The target is a Roadblock/LAMTOR2 domain-containing protein from Cyanobacteriota, and the sequence used may cover just one domain of it. Its site was mostly helical, formed by stretches near both ends of the chain, and offered a mix of charged, polar and aliphatic side chains.

Target sequence: MAINTQKLGNVLQNFVSITSNVQGAAMVTTDGLPLASCLPGSMDEERVSAMSAAMLSLGERIGRELGRGEMDRVYIHGQEGFSILTSCGADAVFLVLADKEAKQGVLMLEIKRALTELMLILS

The binder was a nanobody (VHH) with this starting sequence: EVQLLESGGGEVQPGGSLRLSCAASGFTFSRYFMSWYRQAPGKQREWVSTISYYGYTAYAESVKGRFTISRDNAKNTLYLQMSSLRAEDTAVYYCAKIKSYGIGIDVGDADYWGQGTLVTVKP

Modelled complex:
């Protein structure tokens, strides 16, 4: 059951290319290892991956302790844009970086489409 | 209204080949994952193969290397090329439109089904 990181990367590149106001994307294991990324060159892939996994871990803990169920998504709404982390199966998280001009409804639909492709590749 | 019409089933000898087709109408074909499922007598319907919006594919372990799913979005047609057929492949094969953002591996992901086409592999 080898993970095809090339196909994951292709989906990310396409997603970033065709989706308005998306600045980057990454697939990360729950252990914080990068599987694939399409990030701005100034960003350290390993550091972004570790931060994503830590946020996932905290979100999962909060969900369990406060009776909210399994975590679906974490939104970090900053003054300069959005960081959105979405669970992608049991073992991965999908990170999306969007600028402040992004329309959240449209962005969420595009994230769901990309997740569907990524989940197929990981299946 | 959604319509899915399978064709191409029939009787074949072990080791033989068949090509199934599914003509789709009533929806924007290219916007959905499409799948094949099958149901042998006395068994539950089981997933065979899925093809994504981008053309990525996945297969049940029992058919890997023998079956190839494809789609022609210009003709609104889904295909299943079956090779090296075995007695165990005898079943009614169903074309399915997968619900928005579903992958189609789970039978519950199917929105609409065709009437099915019978494939019989004879001794």
């Amino acid at each position: 059951m080898a993970i095809n990181t090339q196909k994951l990367g292709n989906v990310l590149q396409n997603f970033v290319s065709i989706t308005s106001n998306v600045q980057g994307a990454a697939m990360v294991t729950t252990d914080g290892l990068p599987l694939a990324s399409c990030l701005p060159g100034s960003m350290d892939e390993e550091r972004v991956s570790a931060m994503s996994a830590a946020m996932l871990s905290l979100g999962e803990r909060i969900g369990r302790e406060l009776g909210r169920g399994e975590m679906d998504r974490v939104y970090i709404h900053g003054q300069e844009g959005f960081s959105i982390l979405t669970s992608c199966g049991a073992d991965a998280v999908f990170l999306v970086l969007a600028d402040k001009e992004a329309k959240q409804g449209v962005l969420m639909l595009e994230i769901k489409r990309a997740l569907t492709e990524l989940m197929l590749i990981l299946s | 209204e959604v319509q899915l019409l399978e064709s191409g089933g029939g009787e074949v000898q072990p080791g033989g080949s068949l090509r199934l087709s599914c003509a789709a109408s009533g929806f924007t074909f290219s916007r959905y994952f499409m799948s094949w499922y099958r149901q042998a007598p006395g068994k539950q319907r089981e997933w065979v193969s899925t093809i994504s919006y981008y053309g990525y594919t996945a297969y049940a372990e029992s058919v890997k290397g023998r079956f190839t799913i494809s789609r022609d979005n210009a003709k609104n047609t889904l295909y299943l090329q079956m090779s090296s057929l075995r007695a165990e492949d005898t079943a009614v094969y169903y074309c399915a439109k997968i619900k928005s953002y579903g992958i189609g591996i789970d039978v519950g992901d199917a929105d609409y089904w065709g009437q099915g086409t019978l494939v019989t592999v004879k001794p």

Every structure and binding effect described here was computed rather than measured. Numbering is sequential along each chain and follows no antibody scheme.

In the starting model, the binder's Phe33 (CDR1) and Ser52, Tyr53 and Tyr54 (CDR2) gathered around target Glu117, with binder Tyr56, Tyr101 and Ile103 covering nearby surface. Each candidate was compared with its parent, the best design up to that point.

## Candidate 1: Y54K

Predicted affinity fell sharply with Y54K in CDR2. The parent's tyrosine lay against target Val11, Asn14 and Glu117, hydrogen-bonding to Asn14 and, through the backbone, to Glu117. Lysine might look like a natural partner for that glutamate, but the candidate had no reliable binding pose, so nothing supported a salt bridge.

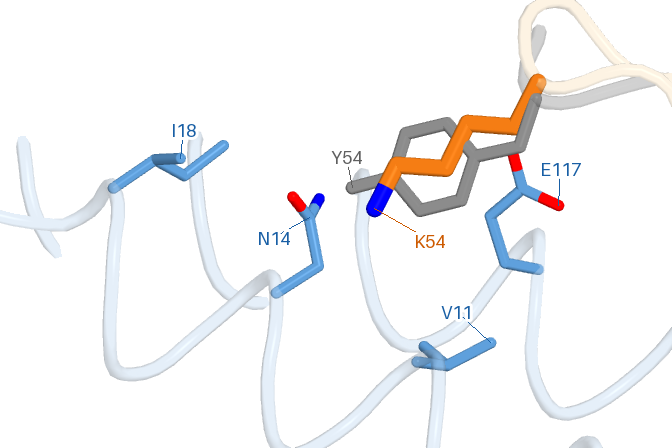
Y54K overlaid on the parent's pose near target Val11, Asn14 and Glu117, with the old side chain gray, the new one orange and target residues blue. Throughout, dashed lines are the polar contacts of just the one model drawn; the discussion ignores those that don't recur across predictions.

## Candidate 2: Y53N

The neighboring replacement, Y53N, was strongly disfavored by the calculation. Binder Tyr53 had rested against target Arg113, Thr116 and Glu117, with a backbone hydrogen bond to Glu117. The asparagine variant could not be placed with confidence, possibly because a short amide covers much less of the helix than an aromatic ring.

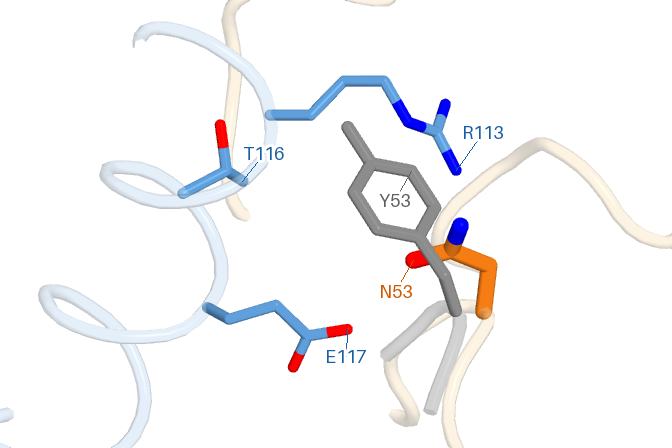
Y53N laid onto the parent's pose beside target Arg113, Thr116 and Glu117.

## Candidate 3: R31T

R31T, in CDR1, came out far behind in the prediction. Binder Arg31 only grazed target Arg113, and removing a positive charge near another might have seemed harmless. Yet the threonine variant had no dependable pose, a result that this marginal contact does not explain.

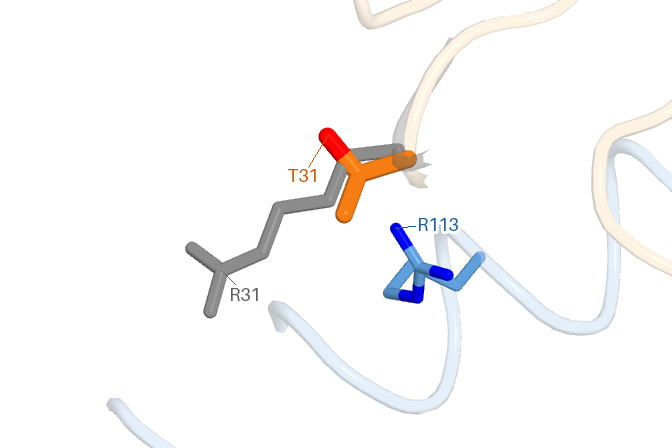
R31T superimposed on the parent's pose next to target Arg113.

## Candidate 4: Y56S

With Y56S in CDR2, predicted affinity dropped steeply. The tyrosine had reached Lys7 and Val11 on the target's N-terminal helix. Serine keeps a hydroxyl but is probably too short to span that gap, and the modelled complex became uncertain.

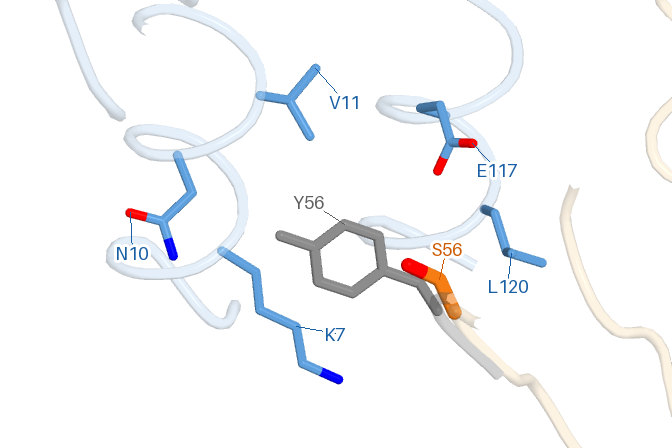
Y56S with target Lys7, Asn10, Val11, Glu117 and Leu120.

## Candidate 5: Y53F

The calculation heavily disfavored Y53F. Phenylalanine retained the ring that had met target Arg113, Thr116 and Glu117, but no convincing pose emerged. This suggests that the hydroxyl mattered, although the contacts do not show how, since the parent's hydrogen bond here involved the backbone.

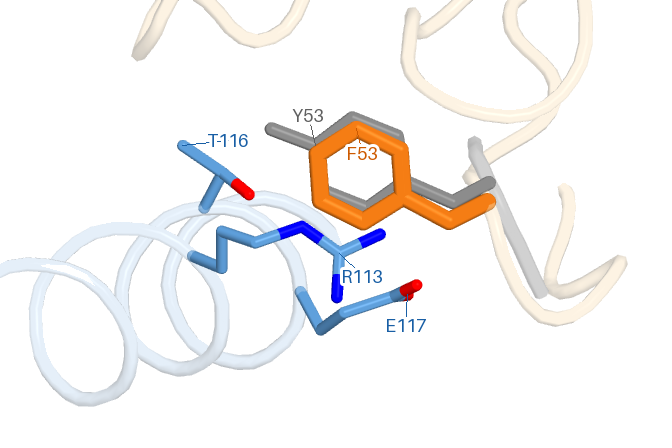
Y53F beside target Arg113, Thr116 and Glu117.

## Candidate 6: Y53L/Y54H

The double replacement Y53L/Y54H finished far behind the parent in the prediction. Together these CDR2 tyrosines had stretched from target Val11 and Asn14 to Arg113, Thr116 and Glu117. Leucine and histidine gave no trustworthy arrangement, and the loss cannot be apportioned between them.

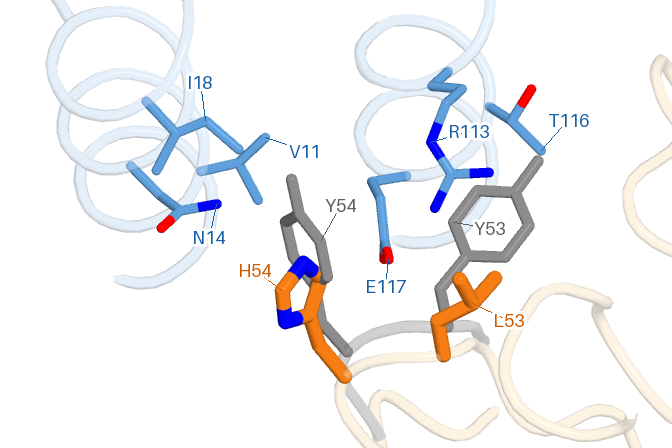
Y53L/Y54H overlaid on the parent's pose among target Val11, Asn14, Arg113, Thr116 and Glu117.

## Candidate 7: Y54T

Predicted affinity rose sharply with Y54T. Threonine gave up the tyrosine's contacts with target Val11 and Asn14, but stayed against Glu117, kept the backbone hydrogen bond and added a side-chain hydrogen bond to it. Binder Ser52 and Tyr56 also settled against Glu117, while Tyr53 lost its backbone bond to that residue.

A plausible reading is that threonine held a hydroxyl at a suitable distance from the carboxylate and let CDR2 close around it, which the longer lysine and tyrosine could not do as well. Y54T was carried forward.

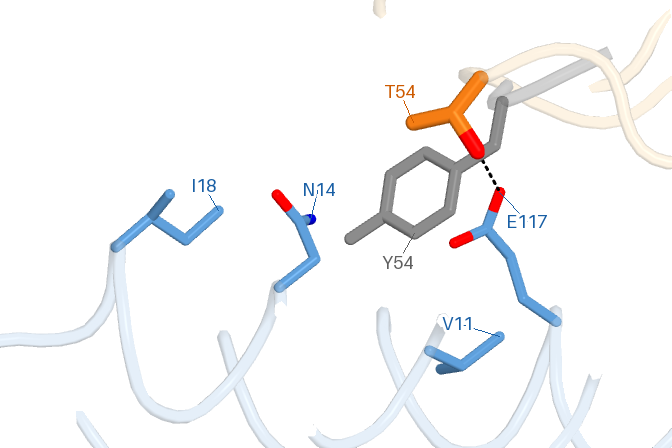
Y54T with target Val11, Asn14, Ile18 and Glu117.

## Candidate 8: F33P

On the new parent, F33P in CDR1 was strongly disfavored by the calculation. The phenylalanine had covered target Thr116, Glu117 and Leu120, whereas the proline variant had no well-defined pose. Proline removes the aromatic surface and constrains the backbone, and either could have been responsible.

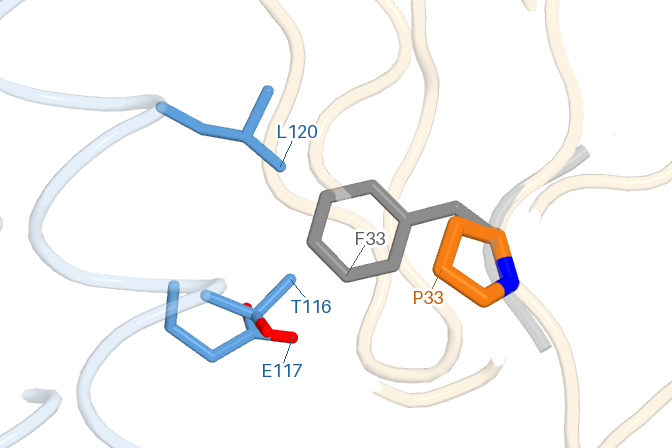
F33P facing target Thr116, Glu117 and Leu120.

## Candidate 9: F33V/Y53W

Combining F33V/Y53W caused a large fall in predicted affinity. In the parent, binder Phe33 met target Thr116, Glu117 and Leu120, while binder Tyr53 met Arg113 and Glu117. Shrinking one side chain and enlarging the other left no reliable complex. Neither replacement was tried alone, so their separate effects are unknown.

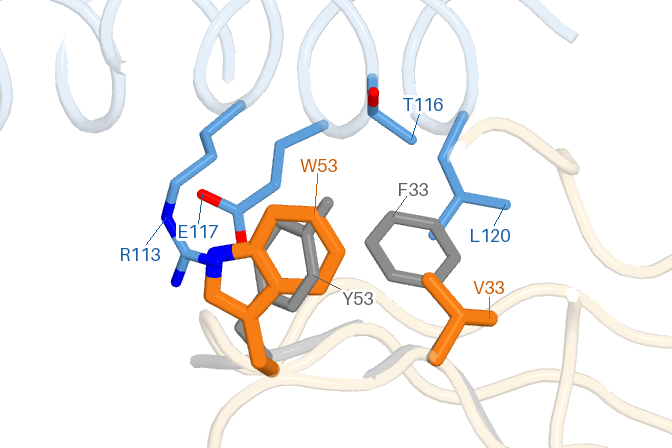
F33V/Y53W laid onto the parent's pose near target Arg113, Thr116, Glu117 and Leu120.

## Candidate 10: S52K

S52K, in CDR2, landed far behind in the prediction. The serine had been tucked against target Glu117 and hydrogen-bonded to it. With lysine the binder could not be positioned reliably, probably because a long side chain did not fit there despite its complementary charge.

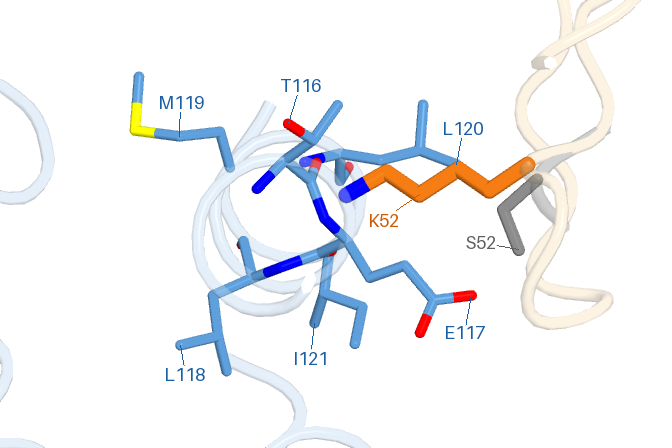
S52K superimposed on the parent's pose along target Thr116 through Ile121.

## Candidate 11: I105Y

The calculation favored I105Y in CDR3. Isoleucine had only brushed Ser123, the target's C-terminal residue, whereas tyrosine lay against it and formed a hydrogen bond. Elsewhere, binder Arg31 gained a backbone hydrogen bond to target Arg113, and binder Ala58 lost contact with target Leu120.

Tyrosine's longer reach and polar tip likely suited this edge of the site better than a purely aliphatic group. I105Y joined Y54T in the parent.

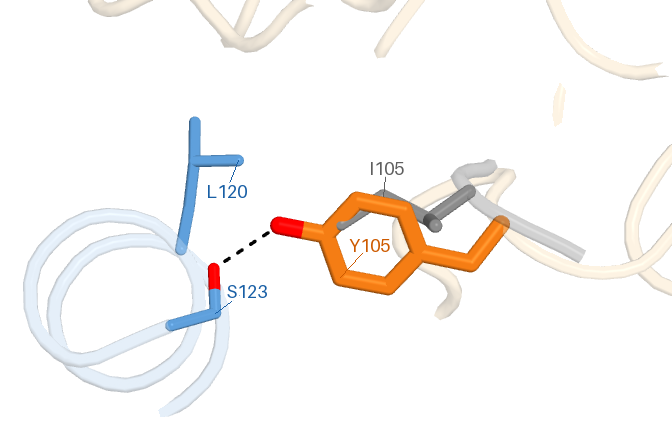
I105Y near target Leu120 and Ser123.

## Candidate 12: Y53F

Tried again on the Y54T/I105Y parent, Y53F lowered predicted affinity. This time the pose held, and phenylalanine touched target Arg113 and Glu117 just as tyrosine had, leaving the drop unexplained by contacts. The penalty was milder than before, perhaps because the rest of the interface now gave more support.

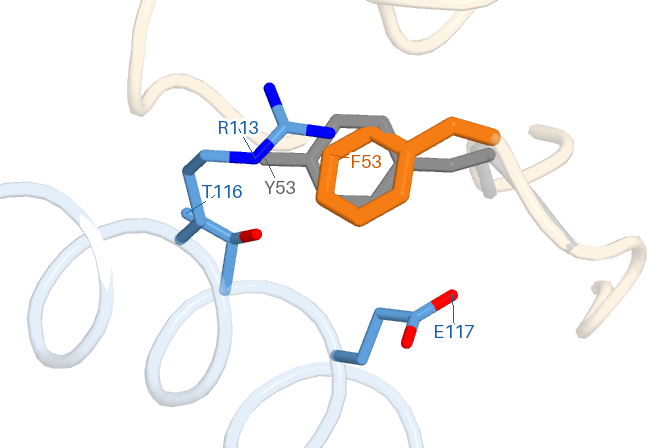
Y53F against target Arg113, Thr116 and Glu117.

## Candidate 13: F33L

F33L trailed the parent by a wide margin in the prediction. Leucine kept the position hydrophobic, but no credible pose replaced the ring's fit over target Thr116, Glu117 and Leu120. Taken with the proline and valine candidates, this suggested a need for a broad, flat side chain.

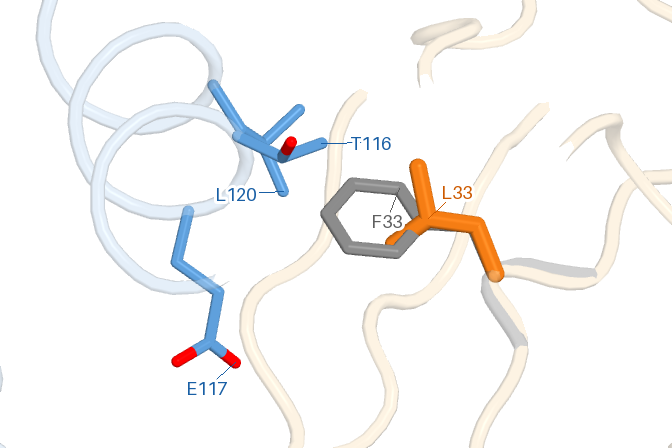
F33L overlaid on the parent's pose by target Thr116, Glu117 and Leu120.

## Candidate 14: Y53R

Y53R sent predicted affinity far down. The tyrosine had contacted both target Arg113 and Glu117, so an arginine drawn toward the glutamate would also have approached a like charge. That may have contributed, though the variant's placement was too uncertain to tell.

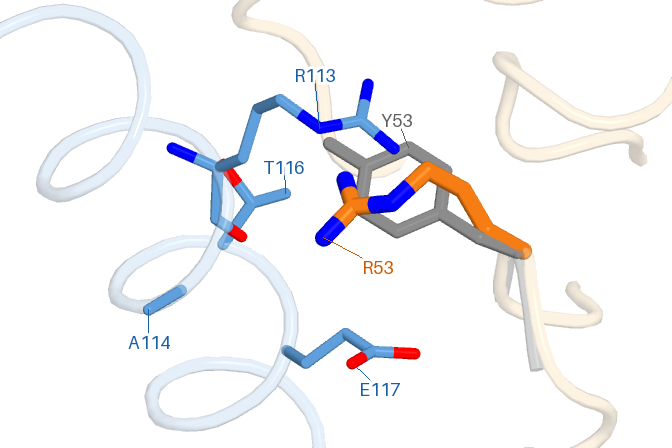
Y53R laid onto the parent's pose with target Arg113, Ala114, Thr116 and Glu117.

## Candidate 15: Y101F/D106N

The CDR3 pair Y101F/D106N came out ahead in the prediction. Binder Phe101 leaned on target Lys112 and Arg113 as the tyrosine had, so the hydroxyl appeared dispensable. Binder position 106 made no persistent target contact as either aspartate or asparagine.

The unchanged contacts do not account for the gain, and neither replacement can be credited alone. Both were carried into the parent.

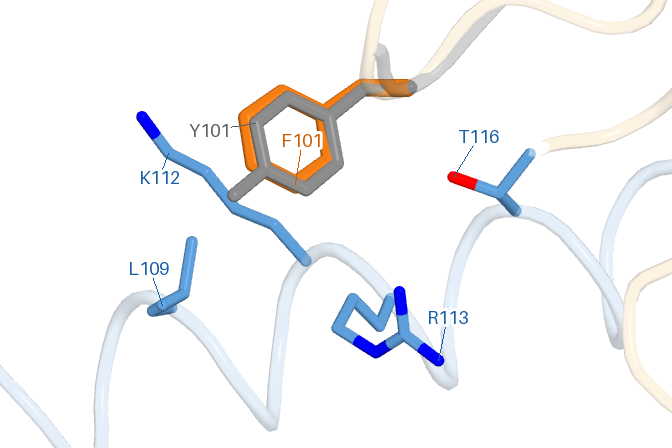
Y101F beside target Leu109, Lys112, Arg113 and Thr116.

## Candidate 16: Y53K

Y53K was heavily disfavored by the calculation. Exchanging the ring that lay on target Arg113 and Glu117 for a flexible cation left no dependable pose. Since neutral replacements had also fallen behind here, losing tyrosine's particular shape and polarity seems a better general explanation than charge alone.

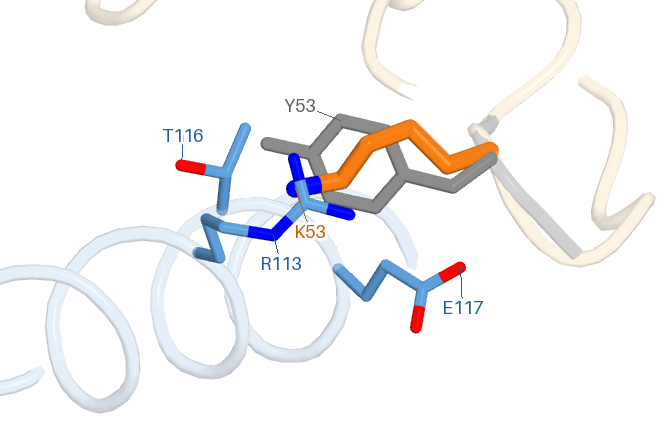
Y53K superimposed on the parent's pose near target Arg113, Thr116 and Glu117.

## What this target wants

The best design overall was candidate 15, which carried Y54T/Y101F/I105Y/D106N. It came out far ahead of the start in the prediction and had a confidently modelled interface.

Its sequence: EVQLLESGGGEVQPGGSLRLSCAASGFTFSRYFMSWYRQAPGKQREWVSTISYTGYTAYAESVKGRFTISRDNAKNTLYLQMSSLRAEDTAVYYCAKIKSFGIGYNVGDADYWGQGTLVTVKP

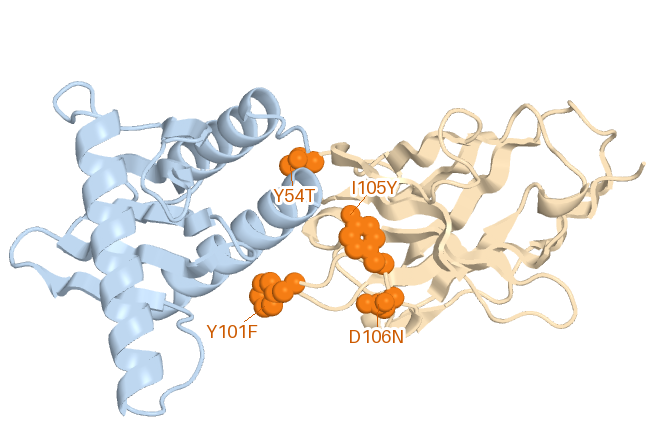
The whole final complex, with the target pale blue, the binder pale orange and side chains that differ from the start as orange spheres.

The predictions favored an interface centered on target Glu117, with small hydroxyl side chains at binder positions 52 and 54 hydrogen-bonding to it. Around them they favored aromatics: binder Phe33 over target Thr116 and Leu120, binder Tyr53 against target Arg113, and binder Tyr56 across target Lys7, Val11 and Ile121. Each of these rings also touched Glu117.

Toward the edges, the preferred binder kept Arg31, which made a backbone hydrogen bond to target Arg113 despite their like charges. Its CDR3 placed a ring at 101 against target Lys112 and Arg113, and a tyrosine at 105 within hydrogen-bonding reach of target Ser123. Binder Ile103 covered target Met119 and Leu120 but was never varied.

The calculations argued against answering Glu117 with a positive charge at binder positions 52, 53 or 54, against shrinking the rings at 33, 53 or 56, and against threonine at 31. At position 53, even removing the hydroxyl lowered predicted affinity on both parents tested.